Proline stands out at this site on an Actinomycetaceae NTP pyrophosphohydrolase, recurring in loops that also carry acidic side chains. The binder is an antibody Fv. Every structure here is modeled, so each effect on binding is a prediction, not a measurement.

Target: MTVEIRVTHEDNSYEQYAVAREPVADPEAWTTVSWDNGGAEPFTIQVHPEEVFTGEQAVPVFRAYIEDGTLPPADLLRRLDI

Starting antibody: VH: DVQLQESGPGLVKPSQSLSLTCSVTGYSITSFSSWNWIRQFPGNKLEWMGYISSSGNTYYNPSLKNRVSITRDTSKNQFFLKLNSVTAEDTARYYCTRELLTDTYWGQGTLVTVSA VL: DIVMTQSQKFMSTSVGDRVSITCKASQNVGHNVAWYQQKPGQSPKLLIYSASNRATGVPDRFTGSGSGTDFTLTINNMKSEDLADYFCQQSNSLPYTFGAGTKLELK

Numbering runs sequentially along each chain. Antibody residues are marked heavy-chain or light-chain, and all others are the target's. Each trial mutates the baseline, the best design so far.

Q: Trial 1 changes heavy-chain leucine 100, which rests on Thr70 from CDR-H3, to glycine. Is predicted binding worse than the baseline's?

A: No, it is better, and this becomes the baseline. Glycine only grazes Leu71, Pro72 and Pro73, but heavy-chain Arg98 now hydrogen-bonds to Thr70 and heavy-chain Phe32 reaches Pro60. Removing bulk may let these neighbors settle closer.

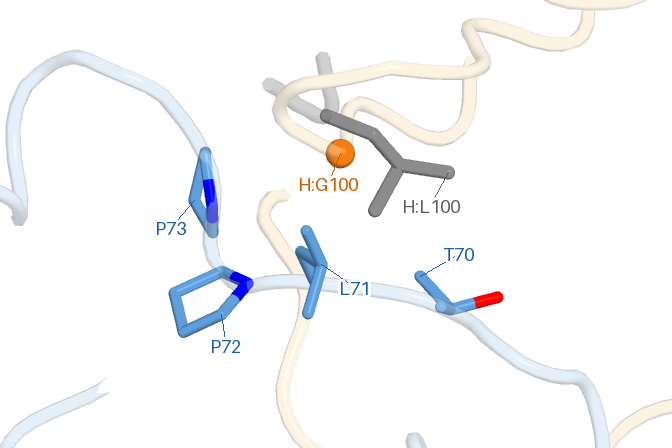
Heavy-chain leucine 100 to glycine beside Thr70 and Pro72, with the old side chain gray, the new orange and target residues blue. Each close-up shows one of several predicted models, with close polar atoms joined by dashes; the discussion ignores those that don't recur across predictions.

Q: Trial 2 changes heavy-chain serine 33 to asparagine, serine 34 to aspartate and glutamate 99 to serine, all at Pro73, plus light-chain tyrosine 49, near Val7 and His9, to serine. Is the predicted effect enhancing, neutral or detrimental?

A: Strongly detrimental, with no reliable pose. The new aspartate might repel nearby Asp75, though no mutation is isolated.

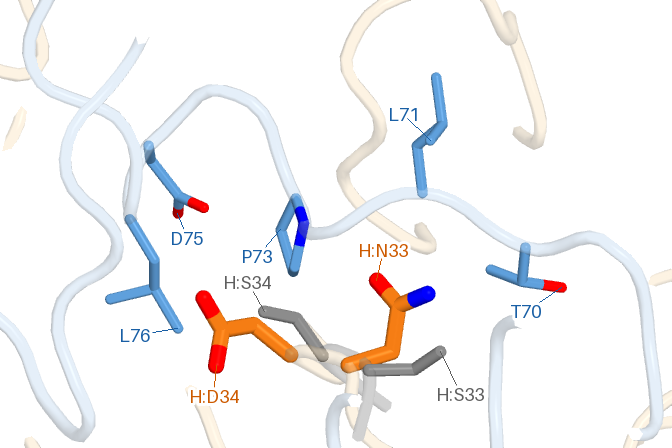
Heavy-chain serine 34 to aspartate and serine 33 to asparagine near Pro73 and Asp75.

Q: Trial 3 changes heavy-chain serine 31 to glycine and tyrosine 59 to arginine, plus light-chain serine 93 to arginine and leucine 94 to threonine. Neither serine has a steady contact. The tyrosine hydrogen-bonds to Glu22 and, like the leucine, touches Pro23. What outcome is expected?

A: Likely much impaired, and the complex cannot be modeled confidently. Losing hydrophobic cover over Pro23 is one possible cause.

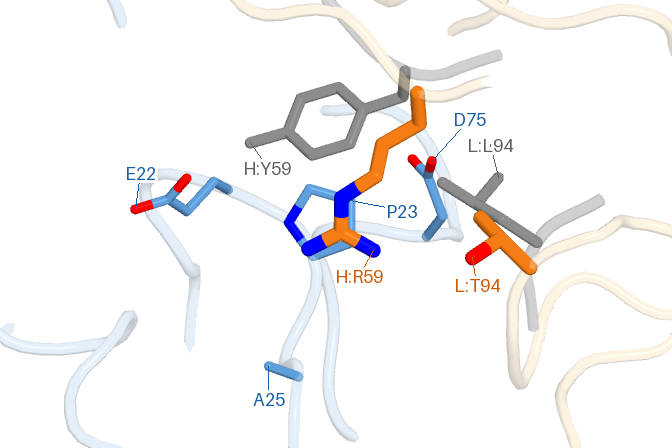
Heavy-chain tyrosine 59 to arginine and light-chain leucine 94 to threonine near Glu22 and Pro23.

Q: Trial 4 changes heavy-chain serine 33, near Pro73, to arginine, and two Glu22 partners, heavy-chain serine 55 to aspartate and tyrosine 59 to isoleucine. It also changes light-chain serine 91, beside Asp75, to glycine. Is predicted binding worse?

A: Yes, far worse, with the pose unresolved. Glu22 would lose hydrogen-bond donors and face a like charge, which may contribute.

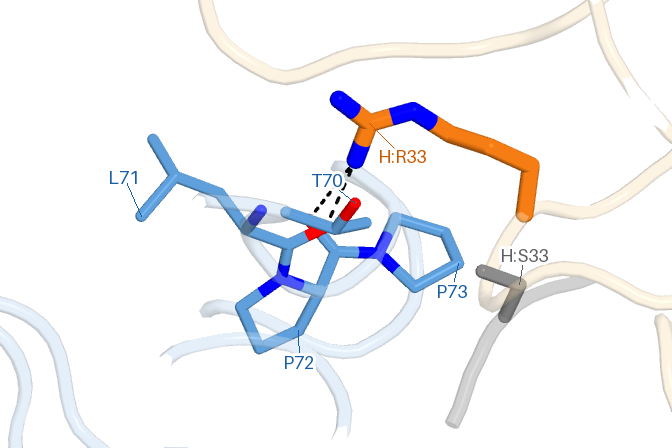
Heavy-chain serine 33 to arginine near Thr70 and Pro73.

Q: Trial 5 changes heavy-chain phenylalanine 32, nestled among Val19, Arg21, Pro60, Val61, Pro72 and Leu76, to aspartate. It adds heavy-chain serine 53 to histidine and serine 55 to histidine, both at Glu22, and light-chain serine 91 to tyrosine beside Asp75. How is the predicted effect classified?

A: Strongly detrimental, without a dependable pose. Burying a charge in a largely hydrophobic pocket is a plausible cost, though the other mutations may matter.

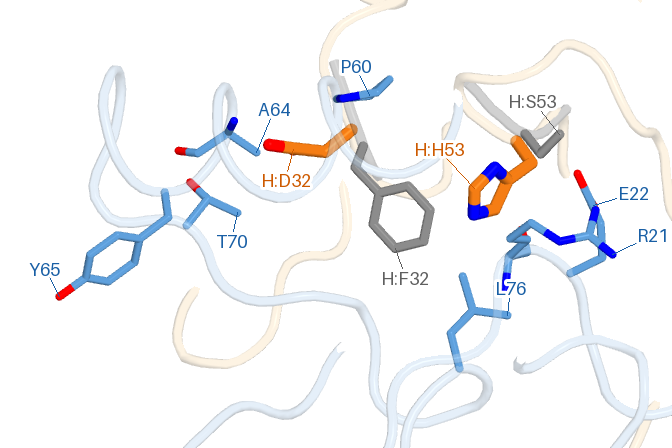
Heavy-chain phenylalanine 32 to aspartate and serine 53 to histidine, laid onto the earlier pose near Glu22, Pro60 and Leu76.

Q: Trial 6 changes heavy-chain tyrosine 27, which lies against Asp68 from CDR-H1, to lysine. What outcome is expected?

A: Likely comparable, so the baseline stays. Lysine keeps the contact and adds a salt bridge to Asp68, perhaps just offsetting the lost ring.

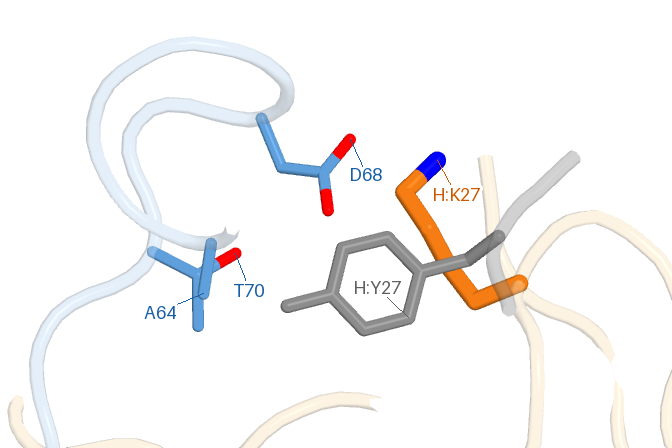
Heavy-chain tyrosine 27 to lysine near Asp68 and Thr70.

Q: Trial 7 changes only heavy-chain phenylalanine 32, in the pocket around Val61 and Pro72, to leucine. Is predicted binding worse?

A: Yes, far worse, and no trustworthy pose emerges. Hydrophobicity alone seems insufficient: the pocket probably needs the ring's size and flat shape.

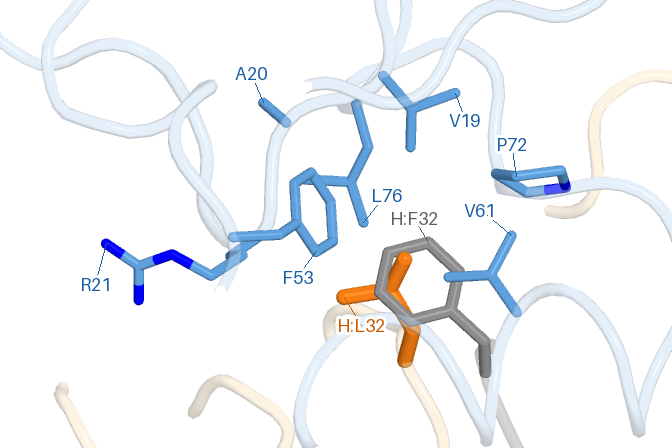
Heavy-chain phenylalanine 32 to leucine among Val19, Val61, Pro72 and Leu76.

Q: Trial 8 changes heavy-chain tyrosine 59, on Glu22 and Pro23, to phenylalanine, and heavy-chain glycine 100, near Pro72, to isoleucine. Is the predicted effect enhancing, neutral or detrimental?

A: Detrimental, with an uncertain pose. Either removing the hydroxyl that bonds to Glu22 or restoring CDR-H3 bulk could be responsible.

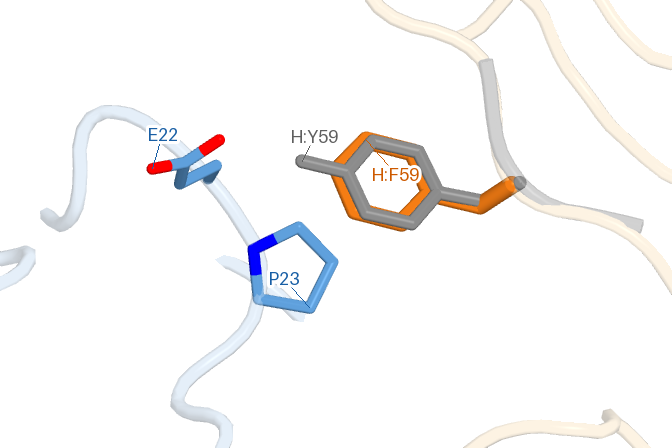
Heavy-chain tyrosine 59 to phenylalanine beside Glu22 and Pro23.

Q: Trial 9 changes heavy-chain serine 34, on Pro73, to threonine, and two Glu22 partners, heavy-chain serine 55 to histidine and asparagine 57 to glycine. It also changes light-chain tyrosine 96, hydrogen-bonded to Asp75, to phenylalanine. What outcome is expected?

A: Likely improved, and all four mutations enter the baseline. Threonine stays on Pro73 and phenylalanine on Asp75, while histidine only brushes Arg21 and Glu22 and glycine loses contact. With hydrogen bonds lost, the contacts do not explain the gain.

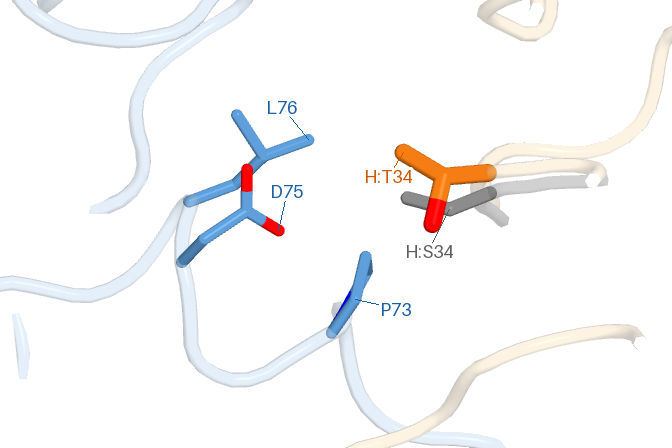
Heavy-chain serine 34 to threonine near Pro73, Asp75 and Leu76.

Q: Trial 10 changes heavy-chain phenylalanine 32 to leucine in the pocket, serine 53 (now without steady contact) to arginine, and, near Glu22, histidine 55 to asparagine and tyrosine 59 to asparagine. Is predicted binding worse?

A: Yes, far worse, with no credible pose. The leucine was damaging alone in trial 7 and may be enough here.

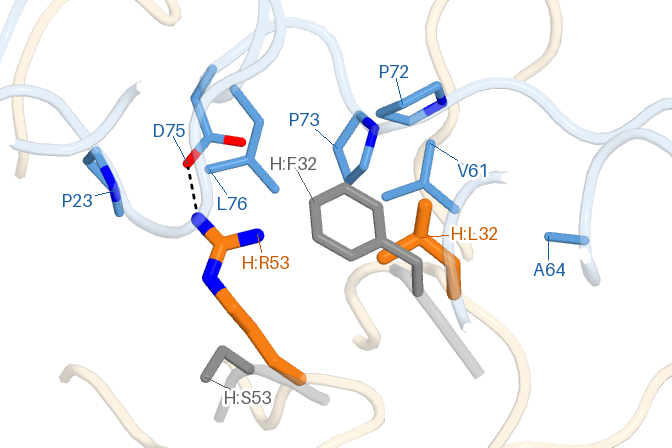
Heavy-chain phenylalanine 32 to leucine and serine 53 to arginine near Pro23, Val61 and Pro72.

Q: Trial 11 changes heavy-chain phenylalanine 32 to tyrosine in the pocket, glycine 57 (without steady contact) to aspartate, tyrosine 59 at Glu22 to glutamine, and glycine 100 near Pro72 to aspartate. How is the predicted effect classified?

A: Strongly detrimental, leaving the pose unsettled. A buried hydroxyl or extra negative charge against an acidic surface could each hurt.

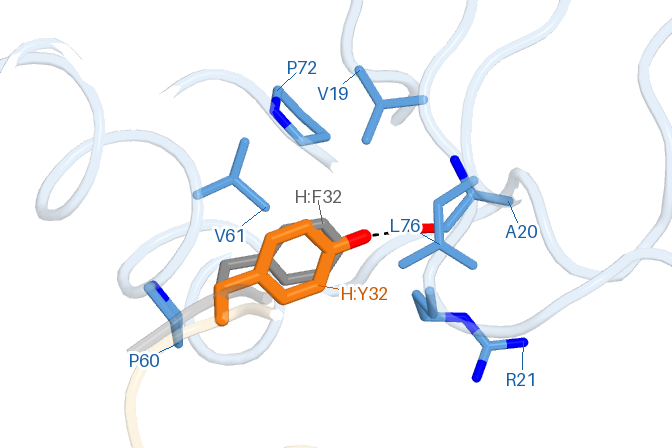
Heavy-chain phenylalanine 32 to tyrosine among Val19, Pro60, Val61 and Leu76.

Q: Trial 12 changes heavy-chain tyrosine 51, hydrogen-bonded to Asp75, to proline, and light-chain tyrosine 49, a framework residue grazing Val7, His9 and Tyr17, to asparagine. What outcome is expected?

A: Likely much impaired, with no convincing pose. Proline cannot donate that bond and may distort CDR-H2, though either mutation could be responsible.

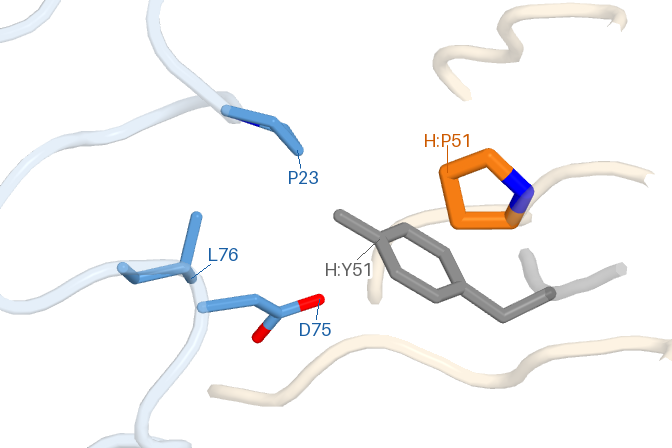
Heavy-chain tyrosine 51 to proline near Pro23 and Asp75.

Q: Trial 13 changes heavy-chain serine 33 to aspartate and glycine 100 to alanine, both near Pro73, heavy-chain tyrosine 59 at Glu22 to phenylalanine, and light-chain serine 91 to isoleucine beside Ala74 and Asp75. Is predicted binding worse?

A: Yes, far worse, and the antibody cannot be placed reliably. Crowding along the loop from Pro73 to Asp75 is one unproven explanation.

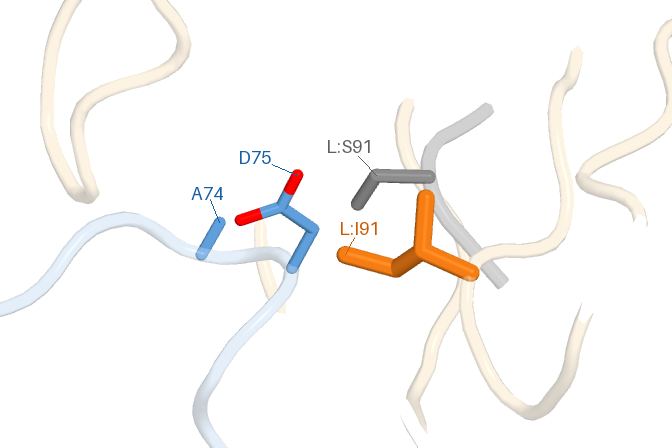
Light-chain serine 91 to isoleucine beside Ala74 and Asp75.

Q: Trial 14 changes heavy-chain threonine 102, which just reaches Leu71, to tryptophan. Is the predicted effect enhancing, neutral or detrimental?

A: Strongly detrimental, with no firm pose. The large ring probably lacks room or reshapes CDR-H3.

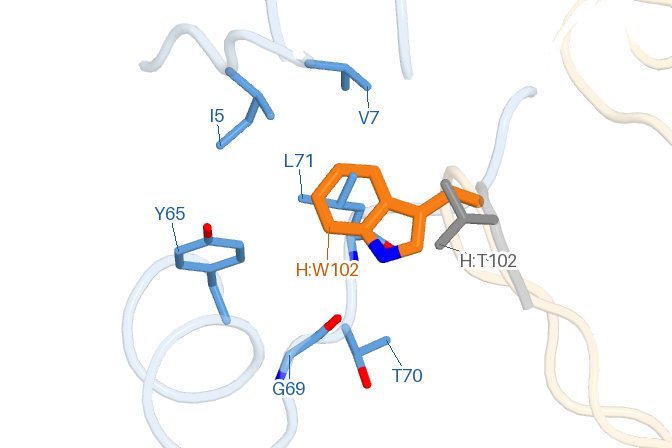
Heavy-chain threonine 102 to tryptophan, laid onto the earlier pose near Val7, Tyr65 and Leu71.

Q: Trial 15 changes heavy-chain glycine 57, without steady contact, back to asparagine, and heavy-chain glutamate 99, which skims Pro73, to leucine. What outcome is expected?

A: Likely much improved, giving a new baseline. Asparagine regains its hydrogen bond to Glu22, and leucine forms a backbone-to-backbone bond with Ala74. Heavy-chain Thr34 shifts from Pro73 to Pro23 and Asp75, while heavy-chain Tyr27 leaves Asp68. Removing a negative charge may let the loop approach this acidic region, but the two mutations share the credit.

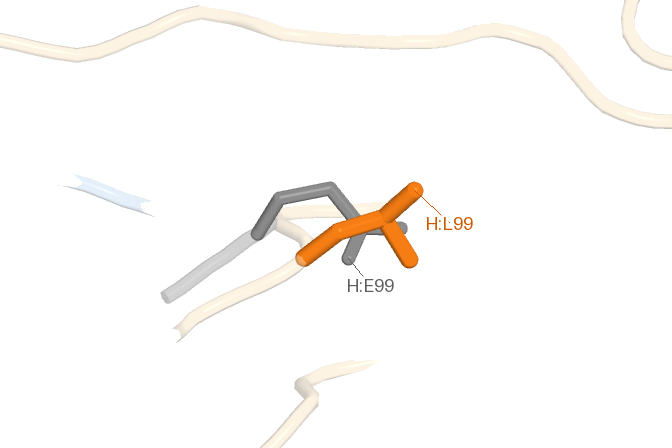
Heavy-chain glutamate 99 to leucine, with the old binder laid onto the new pose and no target residue close enough to draw.

Q: Trial 16 changes only light-chain serine 91, now pressed against Asp75, to isoleucine. Is predicted binding worse?

A: Yes, far worse. Isoleucine contacts Ala74 instead, and heavy-chain Tyr51 and Ser53 lose hydrogen bonds to Glu22, although heavy-chain Tyr59 gains one. The branched side chain seems to push the interface out of alignment.

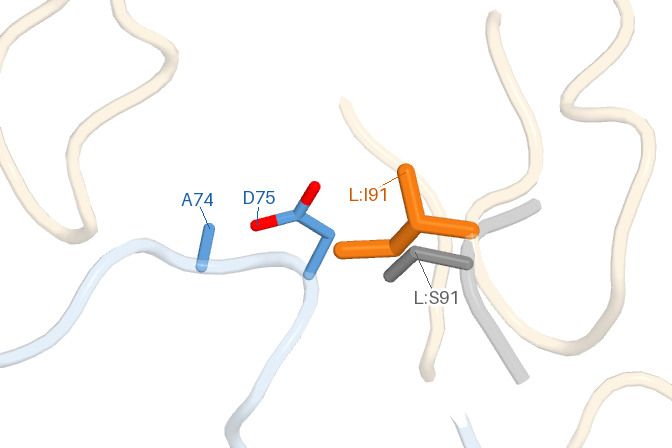
Light-chain serine 91 to isoleucine next to Ala74 and Asp75.

Q: Trial 17 changes heavy-chain tyrosine 27, now resting on Thr70, to lysine. How is the predicted effect classified?

A: Strongly detrimental. Lysine hydrogen-bonds to Thr70, while heavy-chain Phe32 loses Arg21 and heavy-chain Thr34 loses Pro23. This mutation was neutral in trial 6, perhaps because it then formed a compensating salt bridge, absent here.

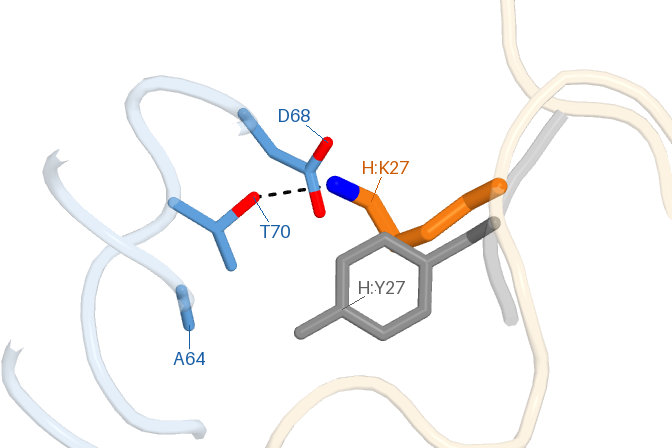
Heavy-chain tyrosine 27 to lysine near Ala64, Asp68 and Thr70.

Q: Trial 18 changes heavy-chain tyrosine 27, on Thr70, to lysine, together with heavy-chain histidine 55, at the fringe of Arg21 and Glu22, to serine. What outcome is expected?

A: Likely much impaired. Lysine bonds to Thr70 and touches Asp68 without a salt bridge, serine holds no steady contact, and heavy-chain Thr34 slips back to Pro73. Given trial 17, the lysine may account for the loss.

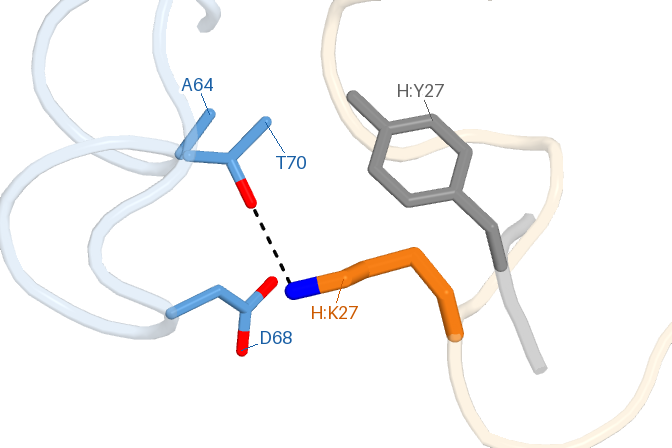
Heavy-chain tyrosine 27 to lysine beside Asp68 and Thr70.

The best design comes from trial 15. It is predicted to bind far better than the start, with moderate confidence in the interface. It carries heavy-chain serine 34 to threonine, serine 55 to histidine, glutamate 99 to leucine and leucine 100 to glycine, plus light-chain tyrosine 96 to phenylalanine.

Final antibody: VH: DVQLQESGPGLVKPSQSLSLTCSVTGYSITSFSTWNWIRQFPGNKLEWMGYISSHGNTYYNPSLKNRVSITRDTSKNQFFLKLNSVTAEDTARYYCTRLGLTDTYWGQGTLVTVSA VL: DIVMTQSQKFMSTSVGDRVSITCKASQNVGHNVAWYQQKPGQSPKLLIYSASNRATGVPDRFTGSGSGTDFTLTINNMKSEDLADYFCQQSNSLPFTFGAGTKLELK

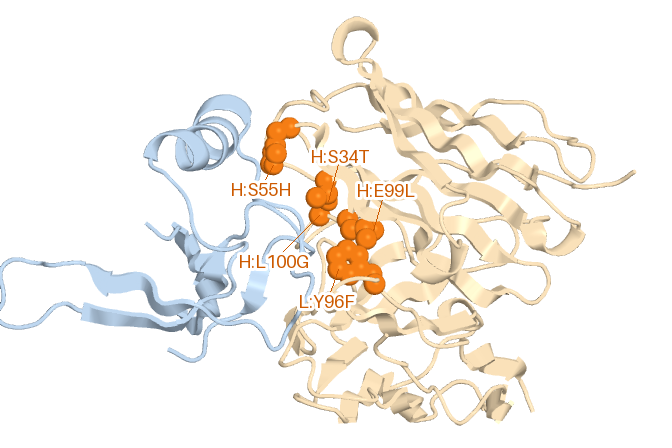
The final complex, with the target pale blue, the binder pale orange and side chains that differ from the start as orange spheres.

The predictions favor heavy-chain Phe32 in the pocket lined by Val19, Val61, Pro72 and Leu76, heavy-chain Tyr27 on Thr70, and glycine at heavy-chain position 100. The preferred model also offers neutral hydrogen-bond donors to the acids: heavy-chain Tyr51, Ser53 and Asn57 to Glu22, and heavy-chain Thr34 to Asp75. Heavy-chain Leu99 bonds to Ala74 through its backbone, while hydrophobic heavy-chain Leu101 covers Tyr17 and Leu77, and light-chain Leu94 and Phe96 cover Pro23.

The predictions disfavor a smaller side chain at heavy-chain position 32, bulk at heavy-chain position 102 or light-chain position 91, and lysine at heavy-chain position 27 in the final design. Adding acidic residues or replacing heavy-chain Tyr59 also looks risky, though these were tried only in combinations.